The binding site on the omega subunit of DNA-directed RNA polymerase from a Chthoniobacterales bacterium poses a mixed chemical problem. Lysines, arginines and glutamates lie among aliphatic side chains, on a surface that is part helix and part loop, so a binder has to cover nonpolar groups while accommodating charges of both signs.

Target sequence: MNPMLLEKARETVGNDKILVNLVSRRVRQLNATSRPLVEVEPGMGFIDIALKEIGEGKLSARGRAADSAAAA

The binder is a nanobody (VHH), numbered sequentially along its chain rather than by an antibody scheme.

Starting sequence: QVQLQESGGGLVQPGGSLRLSCAASGSISSSNSMGWYRQTPGNQRELVATISRRGSTFYADSLKGRFTISRENAENTVYLQMNSLKPEDTAIYYCKYEEFSEEPGVIDYWGQGTQVTVSS

Computed backbone of the complex, before any changes:
């Protein structure tokens, strides 16, 4: 597990319990066939990929209109 | 429930500058990130920059050095300072508010978009 990726992801989320749940969910997706949303370097496992995705803001690329302001 | 209001777009000459603003209101979580995406006709939205509530930033590689994201937590407002604008920066810029939770994990809210046009 890469400590720099972990620190970036921790700073992004700001709550370690939430972070653990996000990483666990994303690792299951990656293990099941989901493609990485970031550039994967040699030696990266699924945990490191998930941490990088979180730190780069890539996990929630799917859009949703602002709630109740669905005027557009 | 989160609502987003973008402003600051417009028409500018190449080499010029603009500052975009996006204010979030409603049920603001303690664990969130805000950012900017942009989209041109016929293409998917692309990430421009993000900033977490704690100030952690990320920038798309193609924009490094020209754009700066900042955030005012007291007002739940994110800013994008865009300098040295080029015609290829012409796009609709969308604010995103991203909330992190144990369930359902990640929830995104999007603004309506503001047009930025870089043309002589």
């Amino acid at each position: 597990m890469n400590p720099m990726l972990l620190e970036k992801a921790r700073e992004t989320v700001g709550n370690d319990k939430i972070l653990v749940n996000l990483v666990s969910r994303r690792v299951r997706q990656l293990n099941a066939t989901s493609r990485p949303l970031v550039e994967v370097e040699p030696g990266m496992g699924f945990i490191d990929i998930a941490l990088k995705e979180i730190g780069e803001g890539k996990l929630s690329a799917r859009g949703r209109a602002a709630d109740s302001a669905a005027a557009a | 429930q989160v609502q987003l209001q973008e402003s600051g777009g417009g028409l500018v000459q190449p080499g010029g500058s603009l500052r975009l603003s996006c204010a979030a209101s409603g049920s603001i979580s303690s664990s969130n990130s805000m950012g900017w995406y942009r989209q041109t006709p016929g293409n998917q939205r692309e990430l421009v920059a993000t900033i977490s509530r704690r100030g952690s930033t990320f920038y798309a590689d193609s924009l490094k050095g020209r754009f700066t994201i900042s955030r005012e937590n007291a007002e739940n407002t994110v800013y994008l300072q865009m300098n040295s604008l080029k015609p290829e920066d012409t796009a609709i810029y969308y604010c995103k508010y991203e909330e992190f939770s144990e369930e359902p994990g990640v929830i995104d809210y999007w603004g309506q978009g503001t047009q930025v046009t870089v043309s002589s």

All structures here are computed, not measured, as is every verdict on whether a replacement strengthens binding, weakens it or leaves it alone. Each variant is made from the best design so far, called the parent sequence, and compared with it.

S33L, in CDR1, scores about level with the parent sequence and is not kept. Ser33 has no stable contact with the target, whereas leucine reaches the target's Thr12. The binder also shifts, and its Asp108 loses contact with the target's Ser60, so the gain and the loss may cancel.

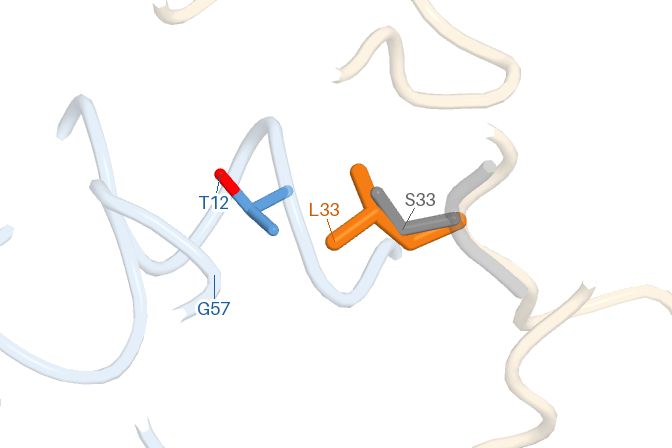
S33L is shown with the old side chain in gray, the new one in orange, and target residues Thr12 and Gly57 in blue. These views use one predicted model apiece and draw its polar contacts as dashes; the discussion ignores those that don't recur across predictions.

Predicted affinity is lower for P104L+V106H, both in CDR3. In the parent sequence, the backbone of Pro104 hydrogen-bonds to the target's Arg25, and Val106 rests against the target's Ser60. The variant cannot be placed reliably on the target. Losing proline's rigidity or adding histidine's bulk could disturb the loop, but the two effects cannot be separated.

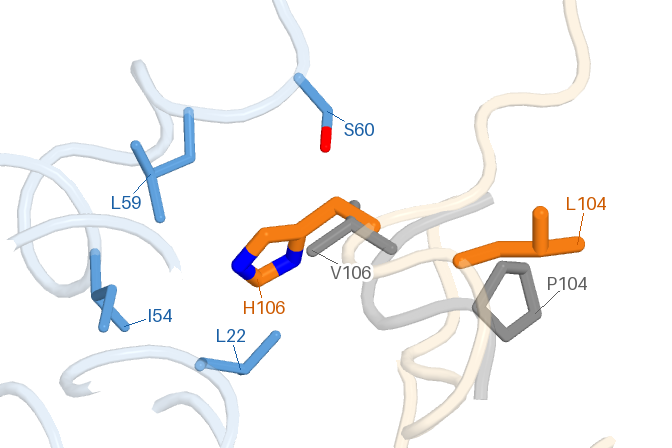
P104L+V106H is laid onto the parent pose, beside target residues Leu22, Ile54, Leu59 and Ser60.

S31Q+S101E scores below the parent sequence. Ser31 in CDR1 hydrogen-bonds to the backbone of the target's Val13, while Ser101 in CDR3 only grazes the target's Ile18 and Leu22. The variant's binding geometry is uncertain. Glutamine may be too long to reproduce the serine's bond, and glutamate would bring a charge close to nonpolar side chains.

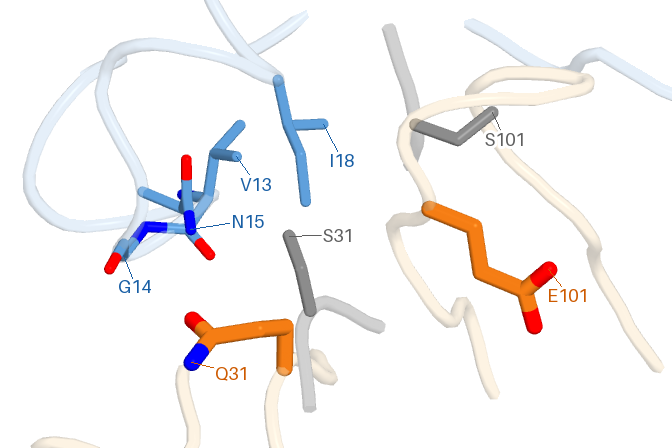
The S31Q+S101E variant is shown with target residues Val13, Gly14, Asn15 and Ile18.

With F100V in CDR3, predicted affinity is lower. The ring of Phe100 lies against the target's Thr12, Val13 and Leu22, a largely nonpolar patch, and the valine variant yields no dependable model of the complex. Valine is hydrophobic too, so the patch probably calls for the reach and broad face of a larger side chain.

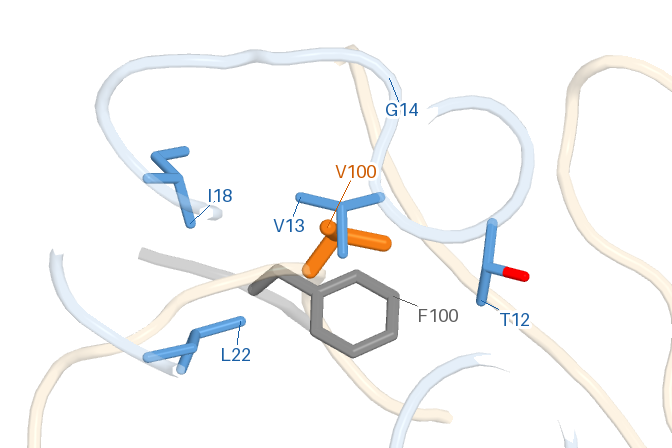
F100V is overlaid on the parent pose, with target residues Thr12, Val13, Gly14, Ile18 and Leu22.

The CDR2 variant R54Y+S56D scores below the parent sequence. Arg54 originally sits against the target's Gly14, and Ser56 hydrogen-bonds to the target's Lys8 while touching its Glu11. The new contacts cannot be assigned with confidence. Removing a positive charge and adding a negative one near that glutamate is a plausible cost, though either replacement could be responsible.

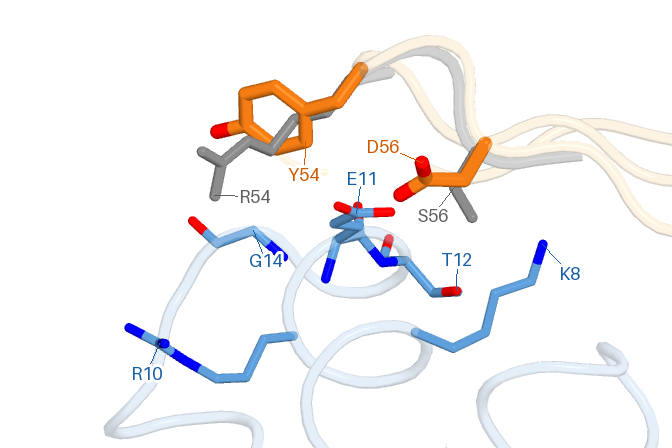
R54Y+S56D is superimposed on the parent pose, with target residues Lys8, Arg10, Glu11, Thr12 and Gly14.

S31A gives a lower predicted affinity. Alanine is essentially serine without the hydroxyl, so it cannot make the side-chain hydrogen bond to the backbone of the target's Val13, and no convincing pose emerges. Because the replacement adds no bulk, the missing bond is a likelier cause than crowding.

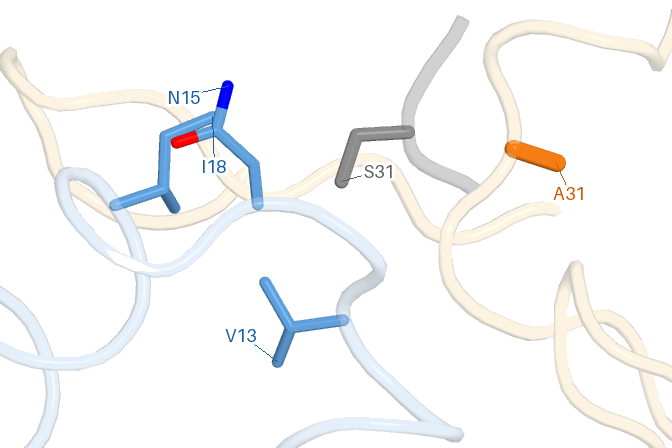
S31A is laid onto the parent pose, near target residues Val13, Asn15 and Ile18.

F58K+S101F, spanning CDR2 and CDR3, scores below the parent sequence. It removes the Phe58 ring that leans on the target's Glu56 and puts a ring where Ser101 had only slight contact. Lysine near a glutamate and phenylalanine near the target's Ile18 both sound complementary, yet the modelled complex is too uncertain to support either pairing.

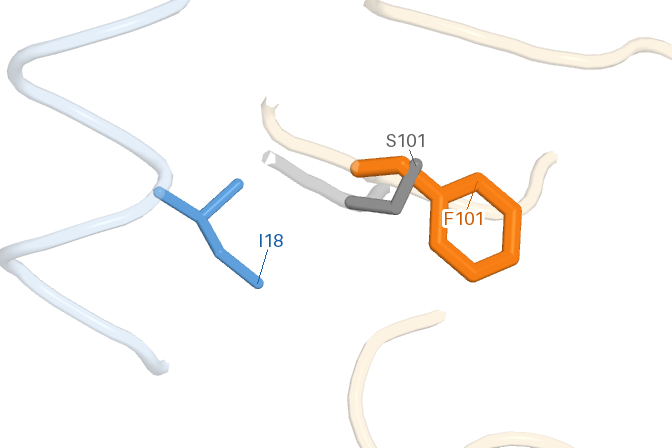
S101F is overlaid on the parent pose, beside target residue Ile18.

For S31M, predicted affinity is lower. Methionine offers a long, nonpolar side chain in place of the hydroxyl that bonds to the target's Val13 backbone, and the variant has no well-defined placement. Together with the alanine result, this suggests that extra nonpolar surface does not substitute for a short hydrogen-bonding group here.

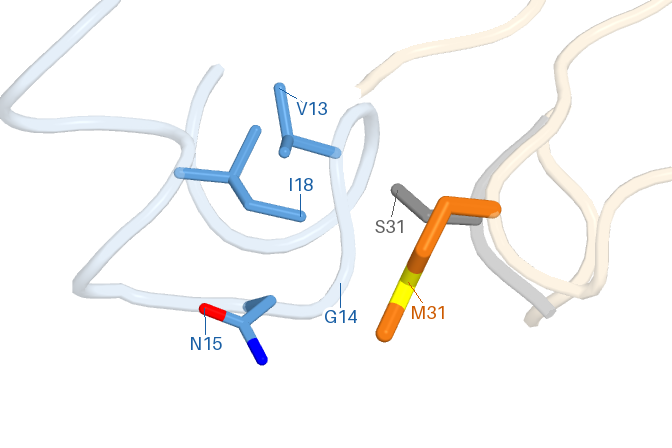
S31M is shown among target residues Val13, Gly14, Asn15 and Ile18.

S33L+P104E scores above the parent sequence, and both replacements are carried forward. Leu33 again meets the target's Thr12, and the binder's Arg54 gains contact with the target's Glu11. Glu104 only brushes the target's Arg25, without the backbone hydrogen bond that proline made. Since S33L alone is neutral, P104E appears to make the difference, at least alongside leucine. A negative charge may suit the nearby arginine, but no salt bridge is modelled, and the contacts do not clearly explain the gain.

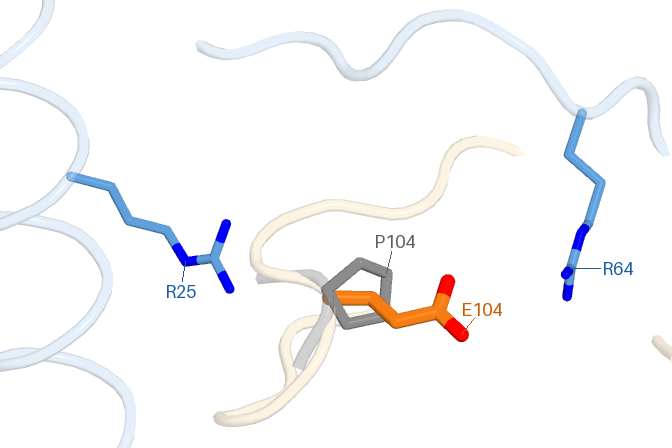
P104E is shown with target residues Arg25 and Arg64.

Predicted affinity is far higher with T50N, in CDR2, and this variant becomes the parent sequence. Thr50 scarcely reaches the target's Glu56, whereas Asn50 hydrogen-bonds to that residue's backbone. Asparagine carries its polar groups farther from the main chain than threonine does, which probably lets it span the gap with little added bulk.

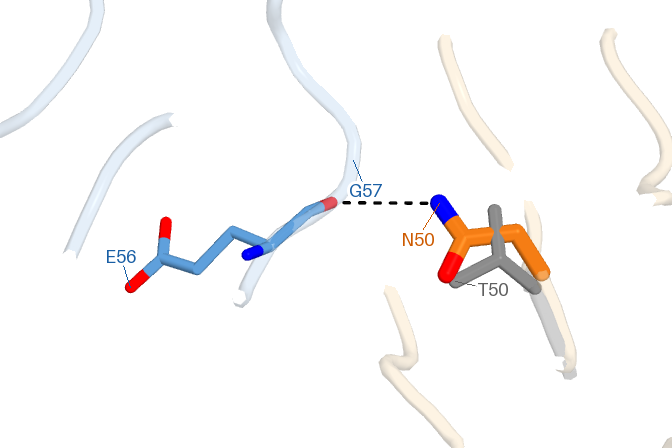
T50N is shown beside target residues Glu56 and Gly57.

F100Y leaves predicted affinity essentially unchanged, and phenylalanine stays. Tyrosine keeps the contacts with the target's Val13 and Leu22, though not the one with its Thr12. Set against the valine result, this suggests that the aromatic ring is what matters, with no net benefit from a hydroxyl.

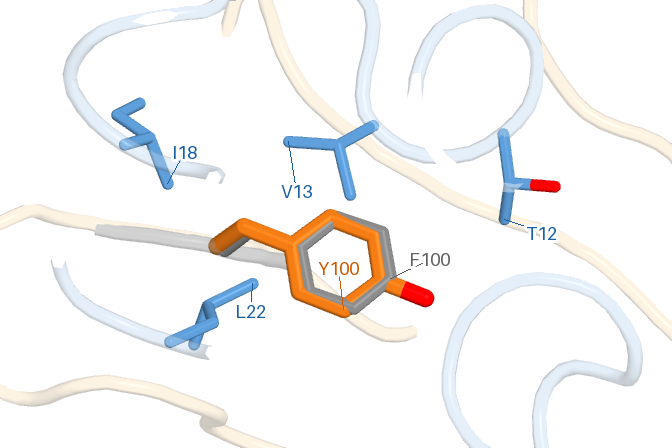
F100Y is shown with target residues Thr12, Val13, Ile18 and Leu22.

S56D+S101P scores far below the parent sequence. Ser56 bonds to the target's Lys8 and lies against its Glu11, while Ser101 just skims the target's Ile18. No trustworthy pose is found for the variant. Aspartate could in principle pair with the lysine but may be repelled by the glutamate, and proline may distort CDR3. Both variants containing S56D lose ground, although neither tests it alone.

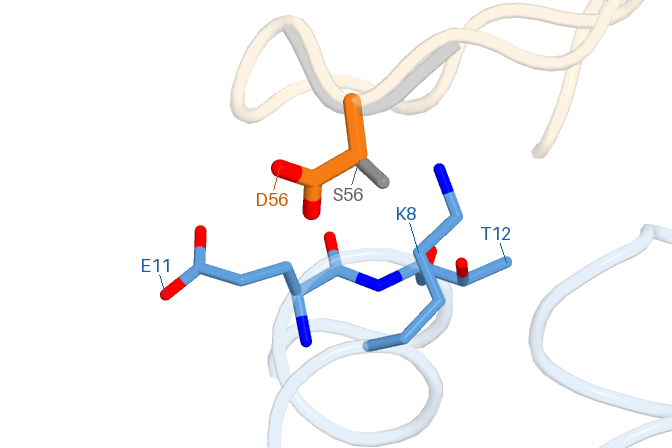
S56D is superimposed on the parent pose, with target residues Lys8, Glu11 and Thr12.

The CDR3 pair E98Q+I107T has a higher predicted affinity and joins the parent sequence. Glu98 makes only glancing contact with the target's Leu59, but Gln98 hydrogen-bonds to that residue's backbone. An amide can donate a hydrogen bond where a carboxylate cannot, which offers a likely explanation. Thr107 gives up isoleucine's faint contact with the target's Ala61 and forms no lasting one of its own. It may still contribute, since the replacements are only tested together.

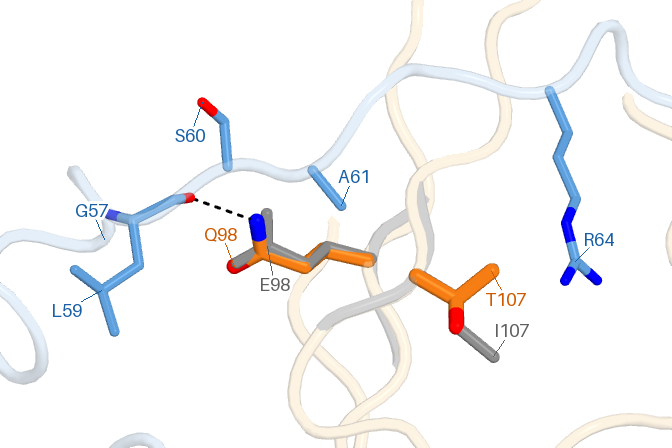
E98Q+I107T is shown with target residues Gly57, Leu59, Ser60, Ala61 and Arg64.

S31D+G105S scores below the parent sequence. Asp31 loses the bond to the target's Val13 backbone and sits loosely by that residue and its neighbours. In CDR3, Ser105 stays as marginal as glycine was to the target's Leu22 and Arg25. The binder's Phe100 gains contact with the target's Ile18, but the binder's Glu102 loses it. Also gone are the salt bridge from binder Arg54 to target Glu11 and the contact of binder Val106 with target Leu59. The result fits a preference for serine at position 31, though G105S may share the blame.

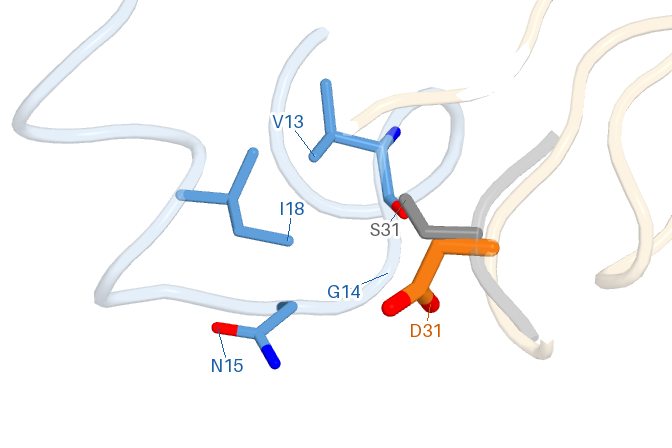
S31D is shown near target residues Val13, Gly14, Asn15 and Ile18.

With S56W+E102N, predicted affinity is far lower. Trp56 lies against the target's Lys8 and Glu11 but lacks serine's hydrogen bond to the lysine. In CDR3, Asn102 preserves glutamate's contacts with the target's Ile18 and Arg25 and adds a hydrogen bond to its Asn21. The binder shifts, however, and its Arg54 leaves the target's Gly14. The bulky indole may displace CDR2, at a cost that the new bond does not repay.

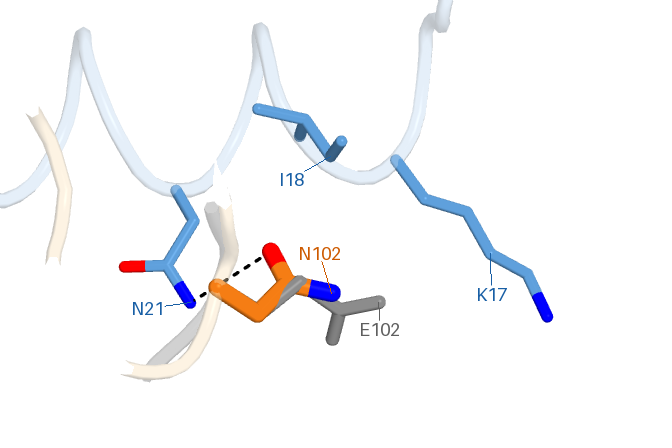
E102N is shown with target residues Lys17, Ile18 and Asn21.

L33I+N50Y scores far below the parent sequence. Leu33 by now touches both Thr12 and Gly57 of the target, whereas isoleucine keeps only the threonine. Tyr50 spreads over the target's Thr12, Glu56 and Gly57 and bonds to the backbone of its Gly55 instead of Glu56. The binder's Phe58 also loses contact with the target's Lys58. Tyrosine may be too large for a space that asparagine fits, although isoleucine's different branching could matter as well.

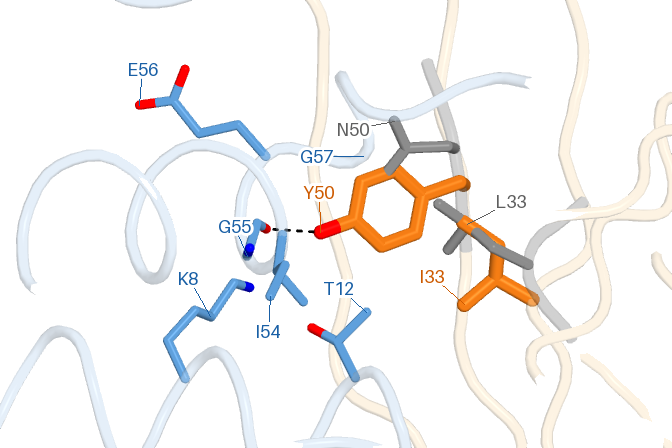
L33I+N50Y is shown with target residues Lys8, Thr12, Ile54, Gly55, Glu56 and Gly57.

The best design overall is S33L+T50N+E98Q+P104E+I107T. It scores far above the starting nanobody, and its interface is predicted with confidence.

Final sequence: QVQLQESGGGLVQPGGSLRLSCAASGSISSSNLMGWYRQTPGNQRELVANISRRGSTFYADSLKGRFTISRENAENTVYLQMNSLKPEDTAIYYCKYQEFSEEEGVTDYWGQGTQVTVSS

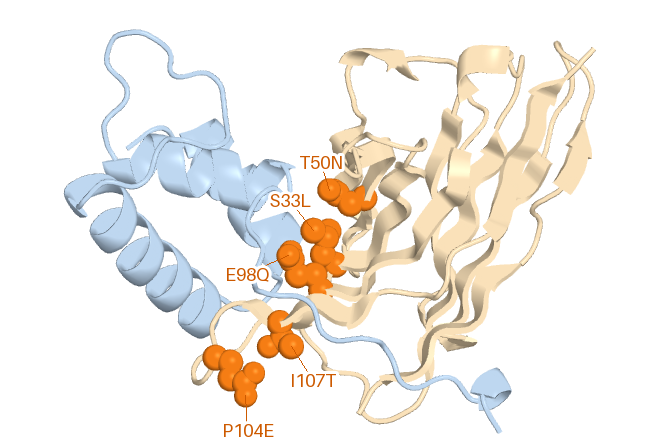
The final complex is shown with the target in pale blue, the binder in pale orange, and side chains that differ from the start as orange spheres.

For this target, the predictions favor neutral polar side chains that reach its backbone. The binder's Ser31 and Ser52 bond to the main chain of target Val13 and Glu11, and the amides of binder Asn50 and Gln98 do the same at target Glu56 and Leu59. Of these, Ser31 and Asn50 have the most direct support. Nonpolar contact comes from an aromatic ring at binder position 100, either phenylalanine or tyrosine, over target Val13 and Leu22, along with the binder's Leu33, Phe58 and Val106. Among the target's charged residues, Glu11 pairs with binder Arg54, Lys8 bonds to binder Ser56 and Thr57, and Arg25 bonds to the CDR3 backbone. Glutamate is favored at binder position 104 when Leu33 is present, for reasons that remain unclear.

The predictions disfavor replacing the binder's Ser31 or shrinking its Phe100 to valine. Less certainly, because the evidence comes from paired replacements, they also disfavor acidic or bulky residues at position 56 and a large ring at position 50, even when the bigger side chain touches more of the target.